# Designing a minibinder against a GNAT family acetyltransferase

The target is an acetyltransferase (GNAT) family protein from Alphaproteobacteria.

Target sequence: MSLESHLEFRSARTEDADAIRDVVRAAYARWIPVIGREPLPMKADYQKAVSEHRIDLVCSAESITGLIEMMLREDHLWIENVAVSPEQQGKGLGRRLLAHAETIAKENGLSEVRLLTNAAFVSNVRLYEKTGYVITASESFMGGTTLHMSKYLLRDARTIG

Starting binder sequence: MFESRRELRRELRRLRRMFRRVARVFNYRLRKNDMNGKQARRYIKILERILQEIHAVQAMLAR

In silico complex, binder last:
């Protein structure tokens, strides 16, 4: 019998906005010396984001350890933000957050998940590529390069039903 | 899971649209000479997977 941990997600509420901002700022702080400025997610208005976007949280005890911010569009799921607390980085939570979003996309009949990322966030780009995302375009932004990435969703496995 | 022939036809249309979209992006990036070999192989792998799913659905419809 495998003892596999199951992630418990909950929907963000308005009162979570400050805690969300804090974990996002902590998660992105390591990139400041890399790009010479605060990444845009660190400056976002999370009160507004909670009201306008779907944000799902993973918590340990009372602390947010990871989150994923999403929007359902007509033909794809848009990932606005994926943040993992520094203490949980490098332990596979980012991949599990992406898997959660992909499940939501499939449940809503969507064939594609899209995101943007700074090319300089090398470990993030590597995570997306290992998870099946491909670069679809790149563009200059604020002295760096923004990558557009997509994952095209297929059924998990062929089954004879 | 596929419940009916109508669902299979819908899935086939979805897969064909996906193939065209991926192929269009791949061809655009090829013309721009804007991919390394590893990136190109990833696109080819994705296109191959979509074709495999198309063929599987076509086989189910042929029954």
């Amino acid at each position: 019998m495998s003892l596999e941990s199951h992630l418990e997600f909950r929907s963000a509420r308005t009162e979570d906005a400050d805690a969300i901002r804090d974990v996002v700022r902590a998660a992105y702080a390591r990139w400041i010396p890399v790009i010479g400025r605060e990444p845009l997610p660190m400056k976002a208005d999370y009160q507004k984001a909670v009201s306008e976007h779907r944000i799902d949280l993973v918590c340990s005890a009372e602390s947010i350890t990871g989150l994923i911010e999403m929007m359902l569009r007509e033909d794809h799921l848009w990932i606005e933000n994926v943040a993992v607390s520094p203490e949980q980085q490098g332990k596979g939570l980012g991949r599990r957050l992406l898997a959660h979003a992909e499940t939501i996309a499939k449940e809503n009949g969507l064939s594609e998940v899209r995101l943007l990322t700074n090319a300089a966030f090398v470990s993030n780009v590597r995570l997306y590529e290992k998870t099946g995302y491909v670069i679809t375009a790149s563009e200059s932004f604020m002295g760096g390069t923004t990558l557009h990435m997509s994952k095209y969703l297929l059924r998990d496995a062929r089954t004879i039903g | 899971m596929f419940e009916s022939r109508r669902e299979l036809r819908r899935e086939l249309r979805r897969l064909r649209r996906m193939f065209r979209r991926v192929a269009r992006v791949f061809n655009y990036r090829l013309r721009k000479n804007d991919m390394n070999g590893k990136q190109a192989r990833r696109y080819i792998k994705i296109l191959e997977r979509i074709l495999q799913e198309i063929h599987a659905v076509q086989a189910m419809l042929a029954r």

Every structure and binding outcome here is computed, not measured.

## The rim and the nonpolar center

Candidate 1: Do Glu11Tyr, Gln39Val and Ala56Tyr improve the predicted fit to the target? In the starting binder, our first parent, Glu11 grazes target Arg155, Gln39 grazes target Ile135, and Ala56 has no lasting contact.

Result: No, predicted binding worsens, and the parent stays. The binder shifts, setting Tyr56 against target Arg155. Binder Arg14 loses its hydrogen bonds to target Ser111 and the Leu153 backbone, which may outweigh the new packing.

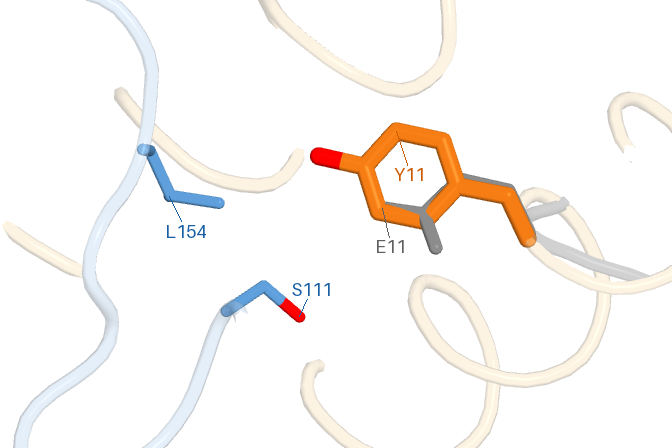
Glu11Tyr near target Ser111 and Leu154, with the old side chain overlaid in gray, the new one orange and target residues blue. These views use one predicted model apiece and draw its polar contacts as dashes; the text follows the consensus of the predictions, so the two can differ.

Candidate 2: Do Tyr43Arg, Ile50Leu and Glu53Gln weaken the modelled interaction? Binder Tyr43 rests on target Val134 and hydrogen-bonds to the Ile135 backbone. Binder Ile50 packs against target Leu154, which Glu53 only brushes.

Result: Yes, the modelled interaction weakens greatly. No reliable binding arrangement emerges. Flexible, charged arginine may be a poor substitute for a ring lying on valine, though the other replacements could contribute.

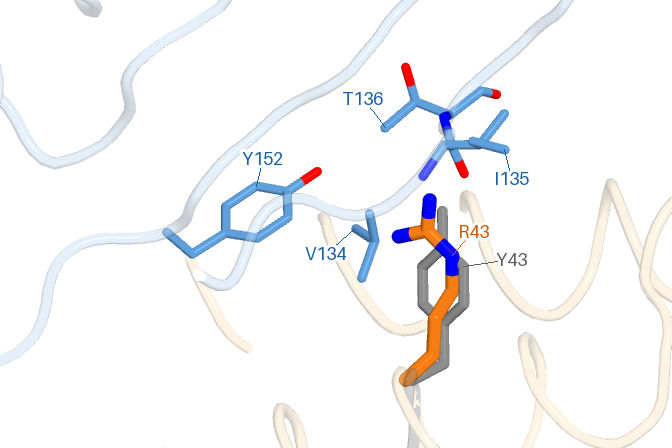
Tyr43Arg, overlaid on the parent's pose, near target Val134, Ile135, Thr136 and Tyr152.

Candidate 3: Hypothetically, would Met18Ile and Tyr43Ala make binding worse or better? Binder Met18 lies against target Tyr152 and Leu154, while Tyr43 engages target Val134 and Ile135.

Result: Much worse, by prediction. The binder cannot be placed with confidence. Alanine lacks tyrosine's ring and hydroxyl, and isoleucine lacks methionine's flexible reach, so two contact patches may suffer at once.

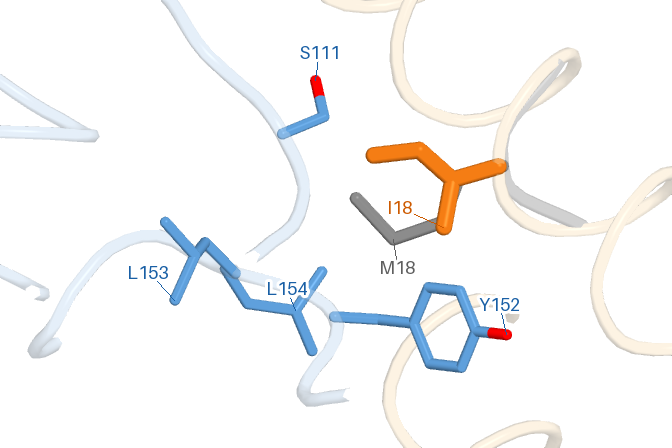
Met18Ile, overlaid on the parent's pose, near target Tyr152 and Leu154.

Candidate 4: In the model, do Met1Trp, Met18Asn and Ala56Asp tighten or loosen the complex? Binder Met1 skims target Thr159, Met18 covers target Tyr152 and Leu154, and Ala56 has no regular partner.

Result: They loosen the modelled complex sharply. The binder's position becomes uncertain. Short, polar asparagine probably suits the nonpolar patch poorly, although its effect is not isolated.

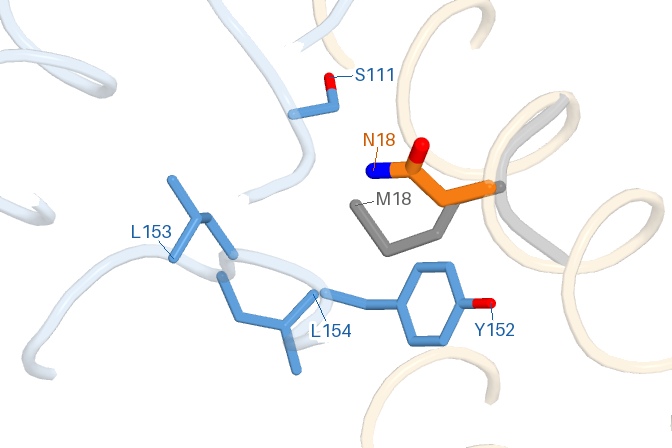
Met18Asn, overlaid on the parent's pose, near target Tyr152 and Leu154.

## The target's strands

Candidate 5: Is the variant with Val25Ile and Ile46Leu predicted to bind more tightly than the parent? Binder Val25 sits on target Thr136, and Ile46 on target Val134.

Result: Yes, predicted binding is far tighter, and this becomes the parent. Ile25 keeps its contact, while Leu46 reaches target Tyr152 as well as Val134. Binder Arg42 trades its salt bridge with target Glu129 for a hydrogen bond to that residue's backbone, and binder Arg21 loses its salt bridge with target Asp75. An extra carbon and a relocated branch plausibly fill the space over the strands better, but neither replacement can take sole credit.

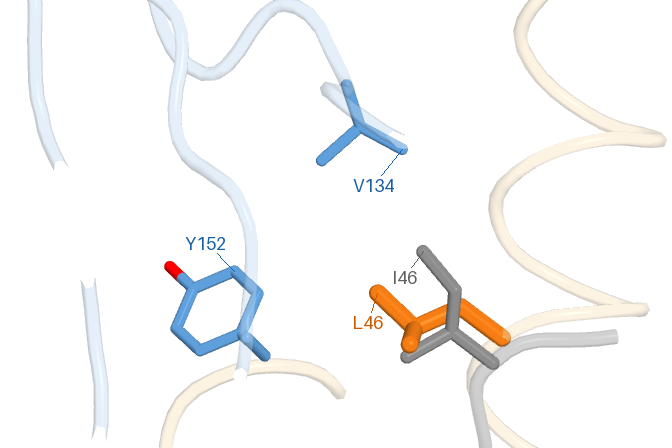
Ile46Leu beside target Val134 and Tyr152.

Candidate 6: Would the variant with Glu7Val and Ile25Ser bind better or worse than the parent? Binder Glu7 lightly touches target Ile160, and Ile25 rests on target Thr136.

Result: Far worse in the prediction. Ser25 still meets Thr136 and adds a hydrogen bond to the target's Ile135 backbone. However, the binder shifts: its Arg14 and Arg29 lose their bonds to the target backbone, and Met18 leaves target Leu154. The new polar contacts apparently cannot repay these losses.

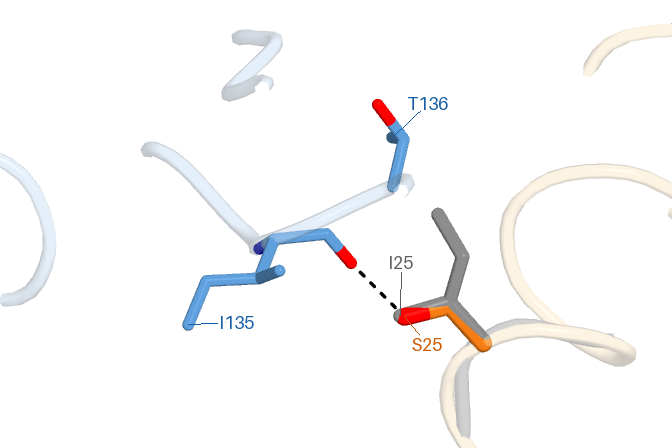
Ile25Ser near target Ile135 and Thr136, with the parent overlaid on the new pose.

Candidate 7: Do Arg21Gln and Ile50Met improve complementarity in the model? Binder Arg21 forms a salt bridge with target Glu112, close to the like-charged target Arg114. Binder Ile50 contacts target Leu154.

Result: No, predicted binding worsens. Met50 reaches both target Tyr152 and Leu154, but Gln21 only brushes its target neighbors. Losing the salt bridge may cost more than is gained from extra packing and reduced repulsion.

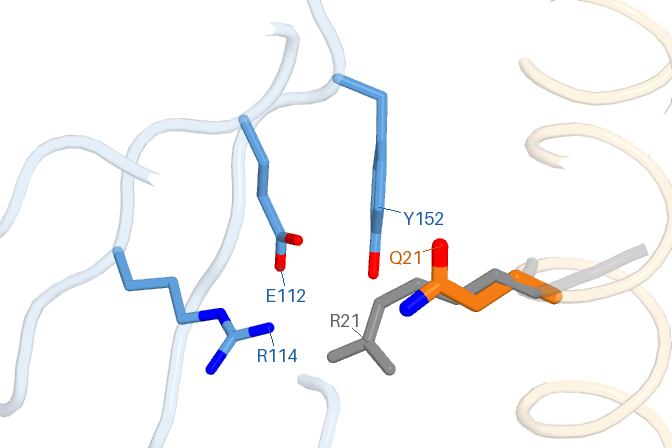
Arg21Gln beside target Glu112, Arg114 and Tyr152.

Candidate 8: Do Arg21His, Met35Leu and Ala56Glu weaken the predicted interaction? Binder Arg21 pairs with target Glu112, Met35 sits in a loop without steady target contact, and Ala56 grazes target Ala157.

Result: Yes, the predicted interaction is much weaker. His21 packs against and hydrogen-bonds to target Tyr152, and Glu56 forms a salt bridge with target Arg155. These gains do not explain the decline. The lost pairing with Glu112, shared with candidate 7, is a plausible cause.

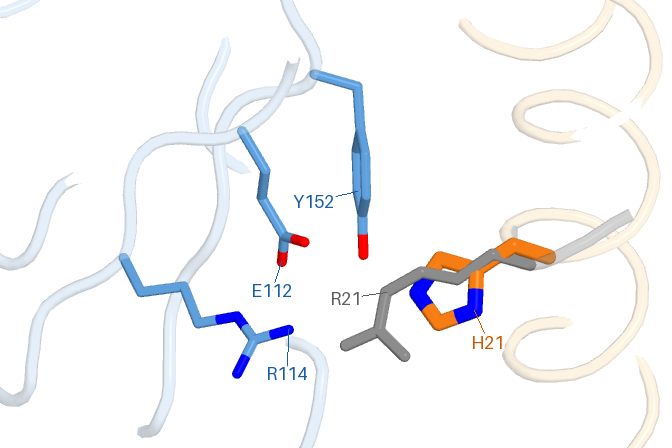
Arg21His beside target Glu112, Arg114 and Tyr152.

Candidate 9: Would Glu11Asn, Met18Tyr and Ala56Val be expected to make binding worse or better? In this parent, Glu11 pairs with target Arg155 and touches Ile160. Binder Met18 covers target Tyr152 and Leu154, and Ala56 skims target Ala157.

Result: Expected binding is much worse. The binder repositions, with Tyr18 hydrogen-bonding to target Ser150 and keeping Tyr152 but leaving Leu154. Binder Arg14 loses both hydrogen bonds, and Val22 comes off target Tyr152. The rigid ring may not fit where methionine does.

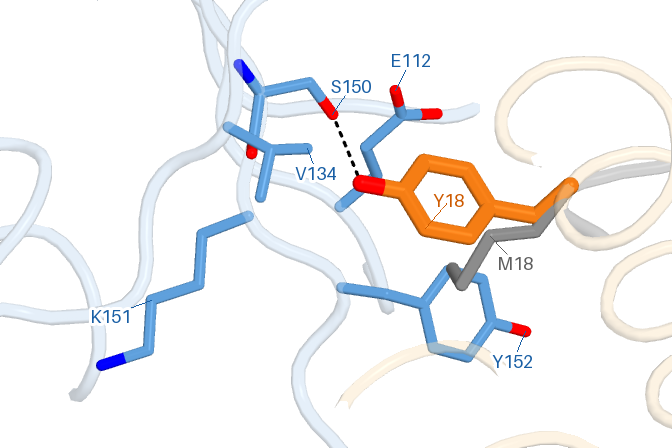
Met18Tyr near target Glu112, Ser150 and Tyr152, with the parent overlaid on the new pose.

## The binder's arginines and the target backbone

Candidate 10: Do Arg14Asn, Arg29Pro and Leu46Phe tighten or loosen the computed complex? Binder Arg14 hydrogen-bonds to target Ser111 and the Leu153 backbone, and Arg29 to the target's Ile135 backbone. Binder Leu46 spans target Val134 and Tyr152.

Result: They loosen the computed complex greatly. No dependable pose is found. Asparagine shortens the reach, proline can disrupt the first helix, and phenylalanine may crowd the center, so any could be responsible.

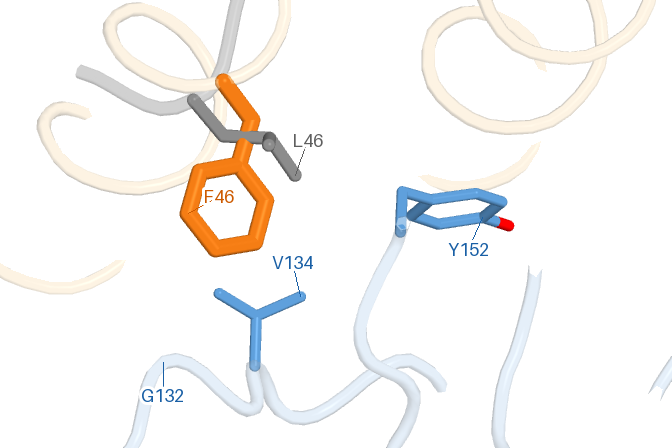
Leu46Phe near target Gly132, Val134 and Tyr152.

Candidate 11: Does the variant with Arg42Asn and Glu53Phe bind more tightly than the parent in the model? Binder Arg42 lies against target Glu129 and bonds to its backbone, while Glu53 rests on target Leu154.

Result: No, modelled binding is far weaker. The pose is too uncertain to reveal new contacts. Asparagine may fall short of Glu129, and a bulky ring farther along the second helix may fit poorly.

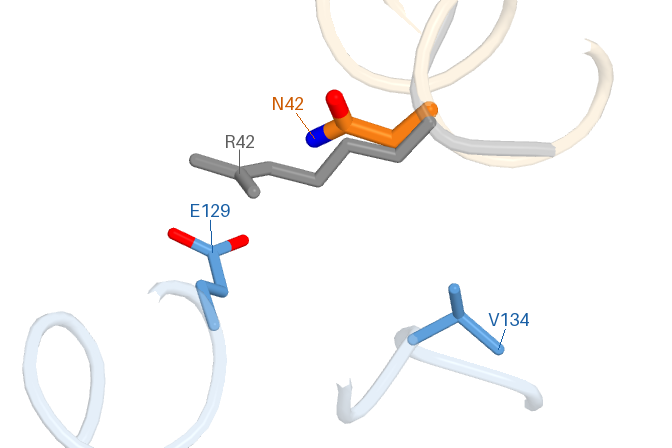
Arg42Asn, overlaid on the parent's pose, near target Glu129 and Val134.

Candidate 12: Would the variant with Arg14Gly, Val22Ala and Arg29Trp bind better or worse than the parent? The two binder arginines bond to the target backbone at Leu153 and Ile135, and Val22 meets target Tyr152.

Result: It is predicted to bind far worse. In a shifted pose, Gly14 has no steady contact, Ala22 hardly reaches Tyr152, and Trp29 leans on target Ala137. Losing hydrogen bonds at two separate points probably lets the first helix slide.

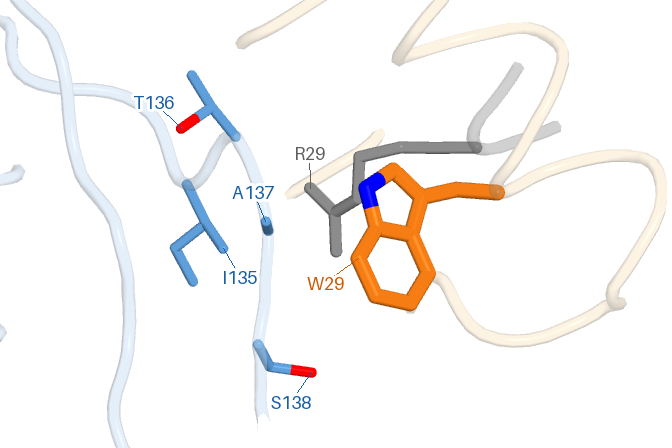
Arg29Trp near target Ile135, Thr136, Ala137 and Ser138.

## The target's tail and the binder's helical face

Candidate 13: Do Glu3Pro, Arg29Met and Glu53Asn improve the predicted fit? Binder Glu3 touches target Ile160 and bonds to its backbone, Arg29 does likewise at target Ile135, and Glu53 lies on target Leu154.

Result: No, predicted binding worsens markedly. No trustworthy placement emerges. Proline and methionine cannot reproduce the old side chains' hydrogen bonds, which may matter, but the three effects cannot be separated.

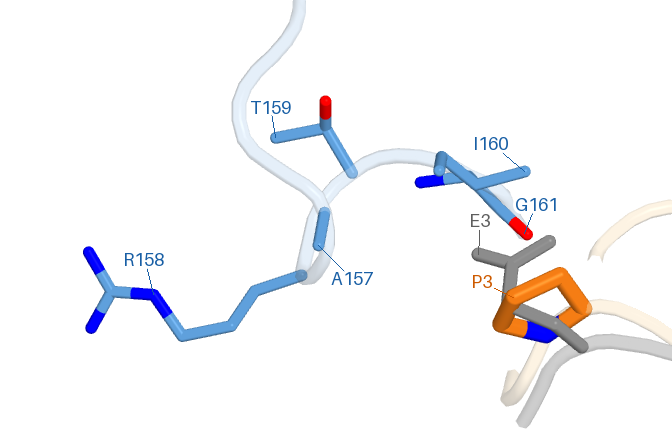
Glu3Pro, overlaid on the parent's pose, near target Ala157 through Gly161.

Candidate 14: Do Tyr43Arg and Ala56Gly weaken the computed interaction? Binder Tyr43 engages target Val134 and Ile135, while Ala56 just reaches target Ala157.

Result: Yes, the computed interaction weakens severely. As with both earlier candidates lacking Tyr43, the pose is unresolved. That pattern suggests the tyrosine matters, though glycine may also destabilize the second helix.

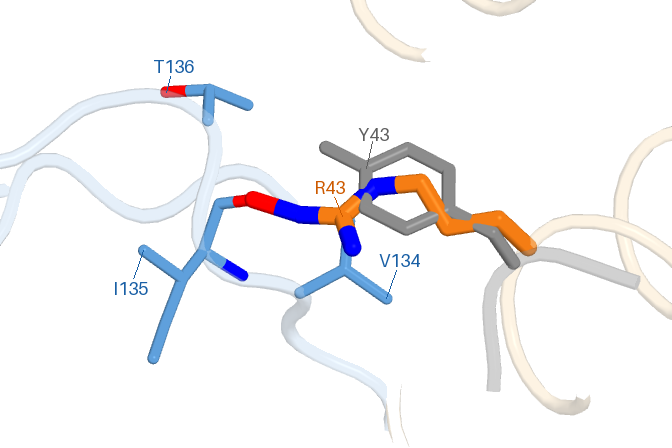
Tyr43Arg near target Val134, Ile135 and Thr136.

Candidate 15: Hypothetically, would Glu3Phe, Arg14Pro and Ile25Glu make binding worse or better? Binder Glu3 contacts target Ile160, Arg14 bonds to target Ser111 and Leu153, and Ile25 covers target Thr136.

Result: Much worse, according to the prediction. The binder has no convincing position. Proline removes Arg14's bonding group and may distort the helix, while glutamate brings charge into a packing site.

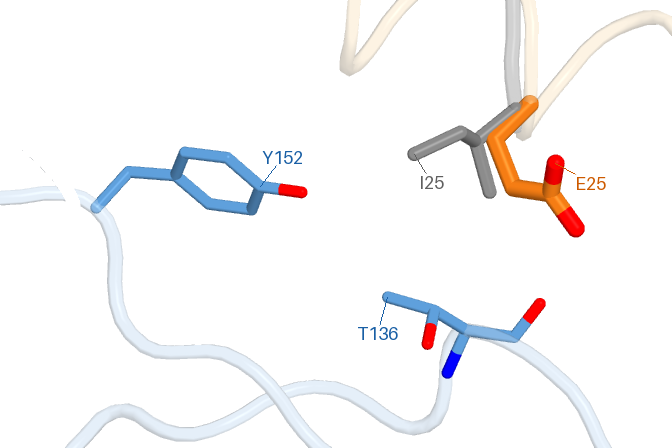
Ile25Glu, overlaid on the parent's pose, near target Thr136 and Tyr152.

Candidate 16: In the model, do Met1Pro, Leu30Lys and Glu53Asn tighten or loosen the complex? Binder Met1 and Leu30 have no lasting target contacts, and Glu53 rests on target Leu154.

Result: They tighten the modelled complex, and this becomes the parent. Asn53 hydrogen-bonds to the target's Arg155 backbone and packs against Ala157 and Ile160. Binder Phe2 and Ala56 also gain contact with Ile160, although Glu11 loses its salt bridge to target Arg155. Pro1 only grazes Arg155, and Lys30 has no steady partner. A closer fit to the tail may explain the gain, yet candidate 13 shows that Glu53Asn does not guarantee one.

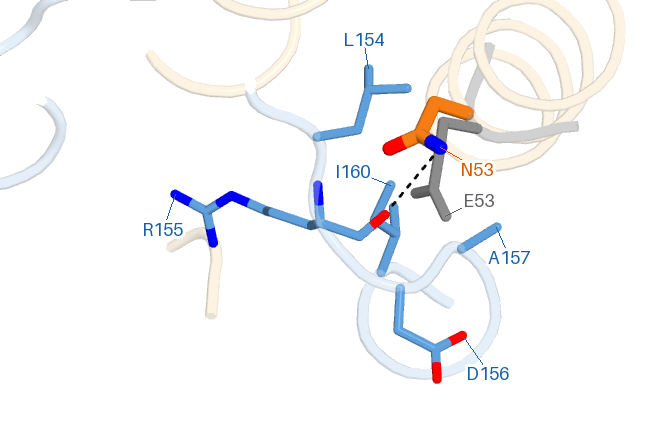
Glu53Asn near target Leu154, Arg155, Ala157 and Ile160.

Candidate 17: Is the variant with Val22Ser and Gln39Gly expected to bind more tightly than the parent? Binder Val22 presses against target Tyr152, and Gln39 brushes target Ile135.

Result: No, expected binding is far weaker. The complex cannot be modelled confidently. Serine offers the aromatic ring less nonpolar surface, and glycine may fray the second helix.

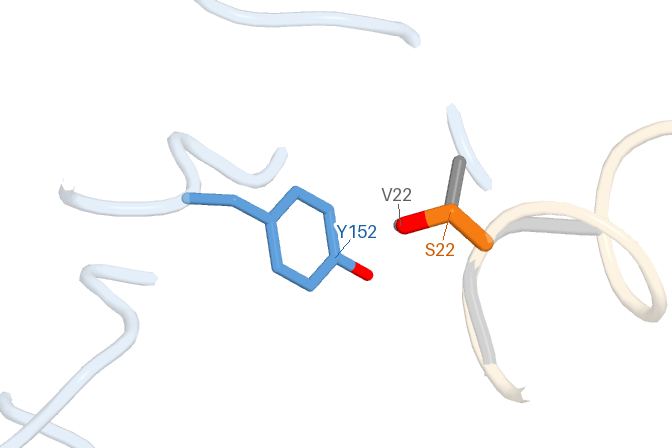
Val22Ser, overlaid on the parent's pose, beside target Tyr152.

## The whole interface

The best design is candidate 16, carrying Met1Pro, Val25Ile, Leu30Lys, Ile46Leu and Glu53Asn. Its interface is confidently modelled, and its predicted binding is far better than the starting binder's.

Final sequence: PFESRRELRRELRRLRRMFRRVARIFNYRKRKNDMNGKQARRYIKLLERILQNIHAVQAMLAR

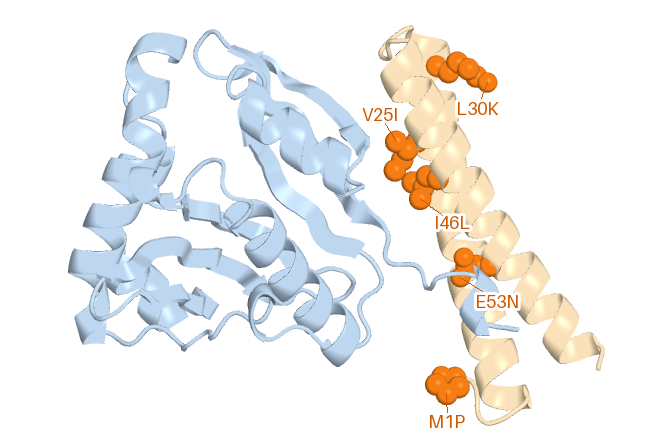
The final complex, with the target pale blue, the binder pale orange and side chains that differ from the start as orange spheres.

The predictions favor a center of medium-sized nonpolar side chains. Binder Met18, Val22, Ile25, Leu46 and Ile50 together cover target Val134, Thr136, Tyr152 and Leu154.

Around that center, they favor hydrogen bonds to the target backbone: binder Arg14 to Leu153, binder Arg29 and Tyr43 to Ile135, and binder Asn53 to Arg155. Binder Arg21 and Arg42 supply long, positive side chains for target Glu112 and Glu129. At the tail, nonpolar binder Phe2, Ala56, Val57 and Met60 gather around target Ile160.

The predictions disfavor polar residues or new bulky rings in the center, proline or glycine within the helices, and removal of Tyr43 or these four arginines. Because replacements always come in groups, each preference is an inference. Overall, the models favor modest changes that extend packing while preserving the pose and its hydrogen bonds to the target backbone.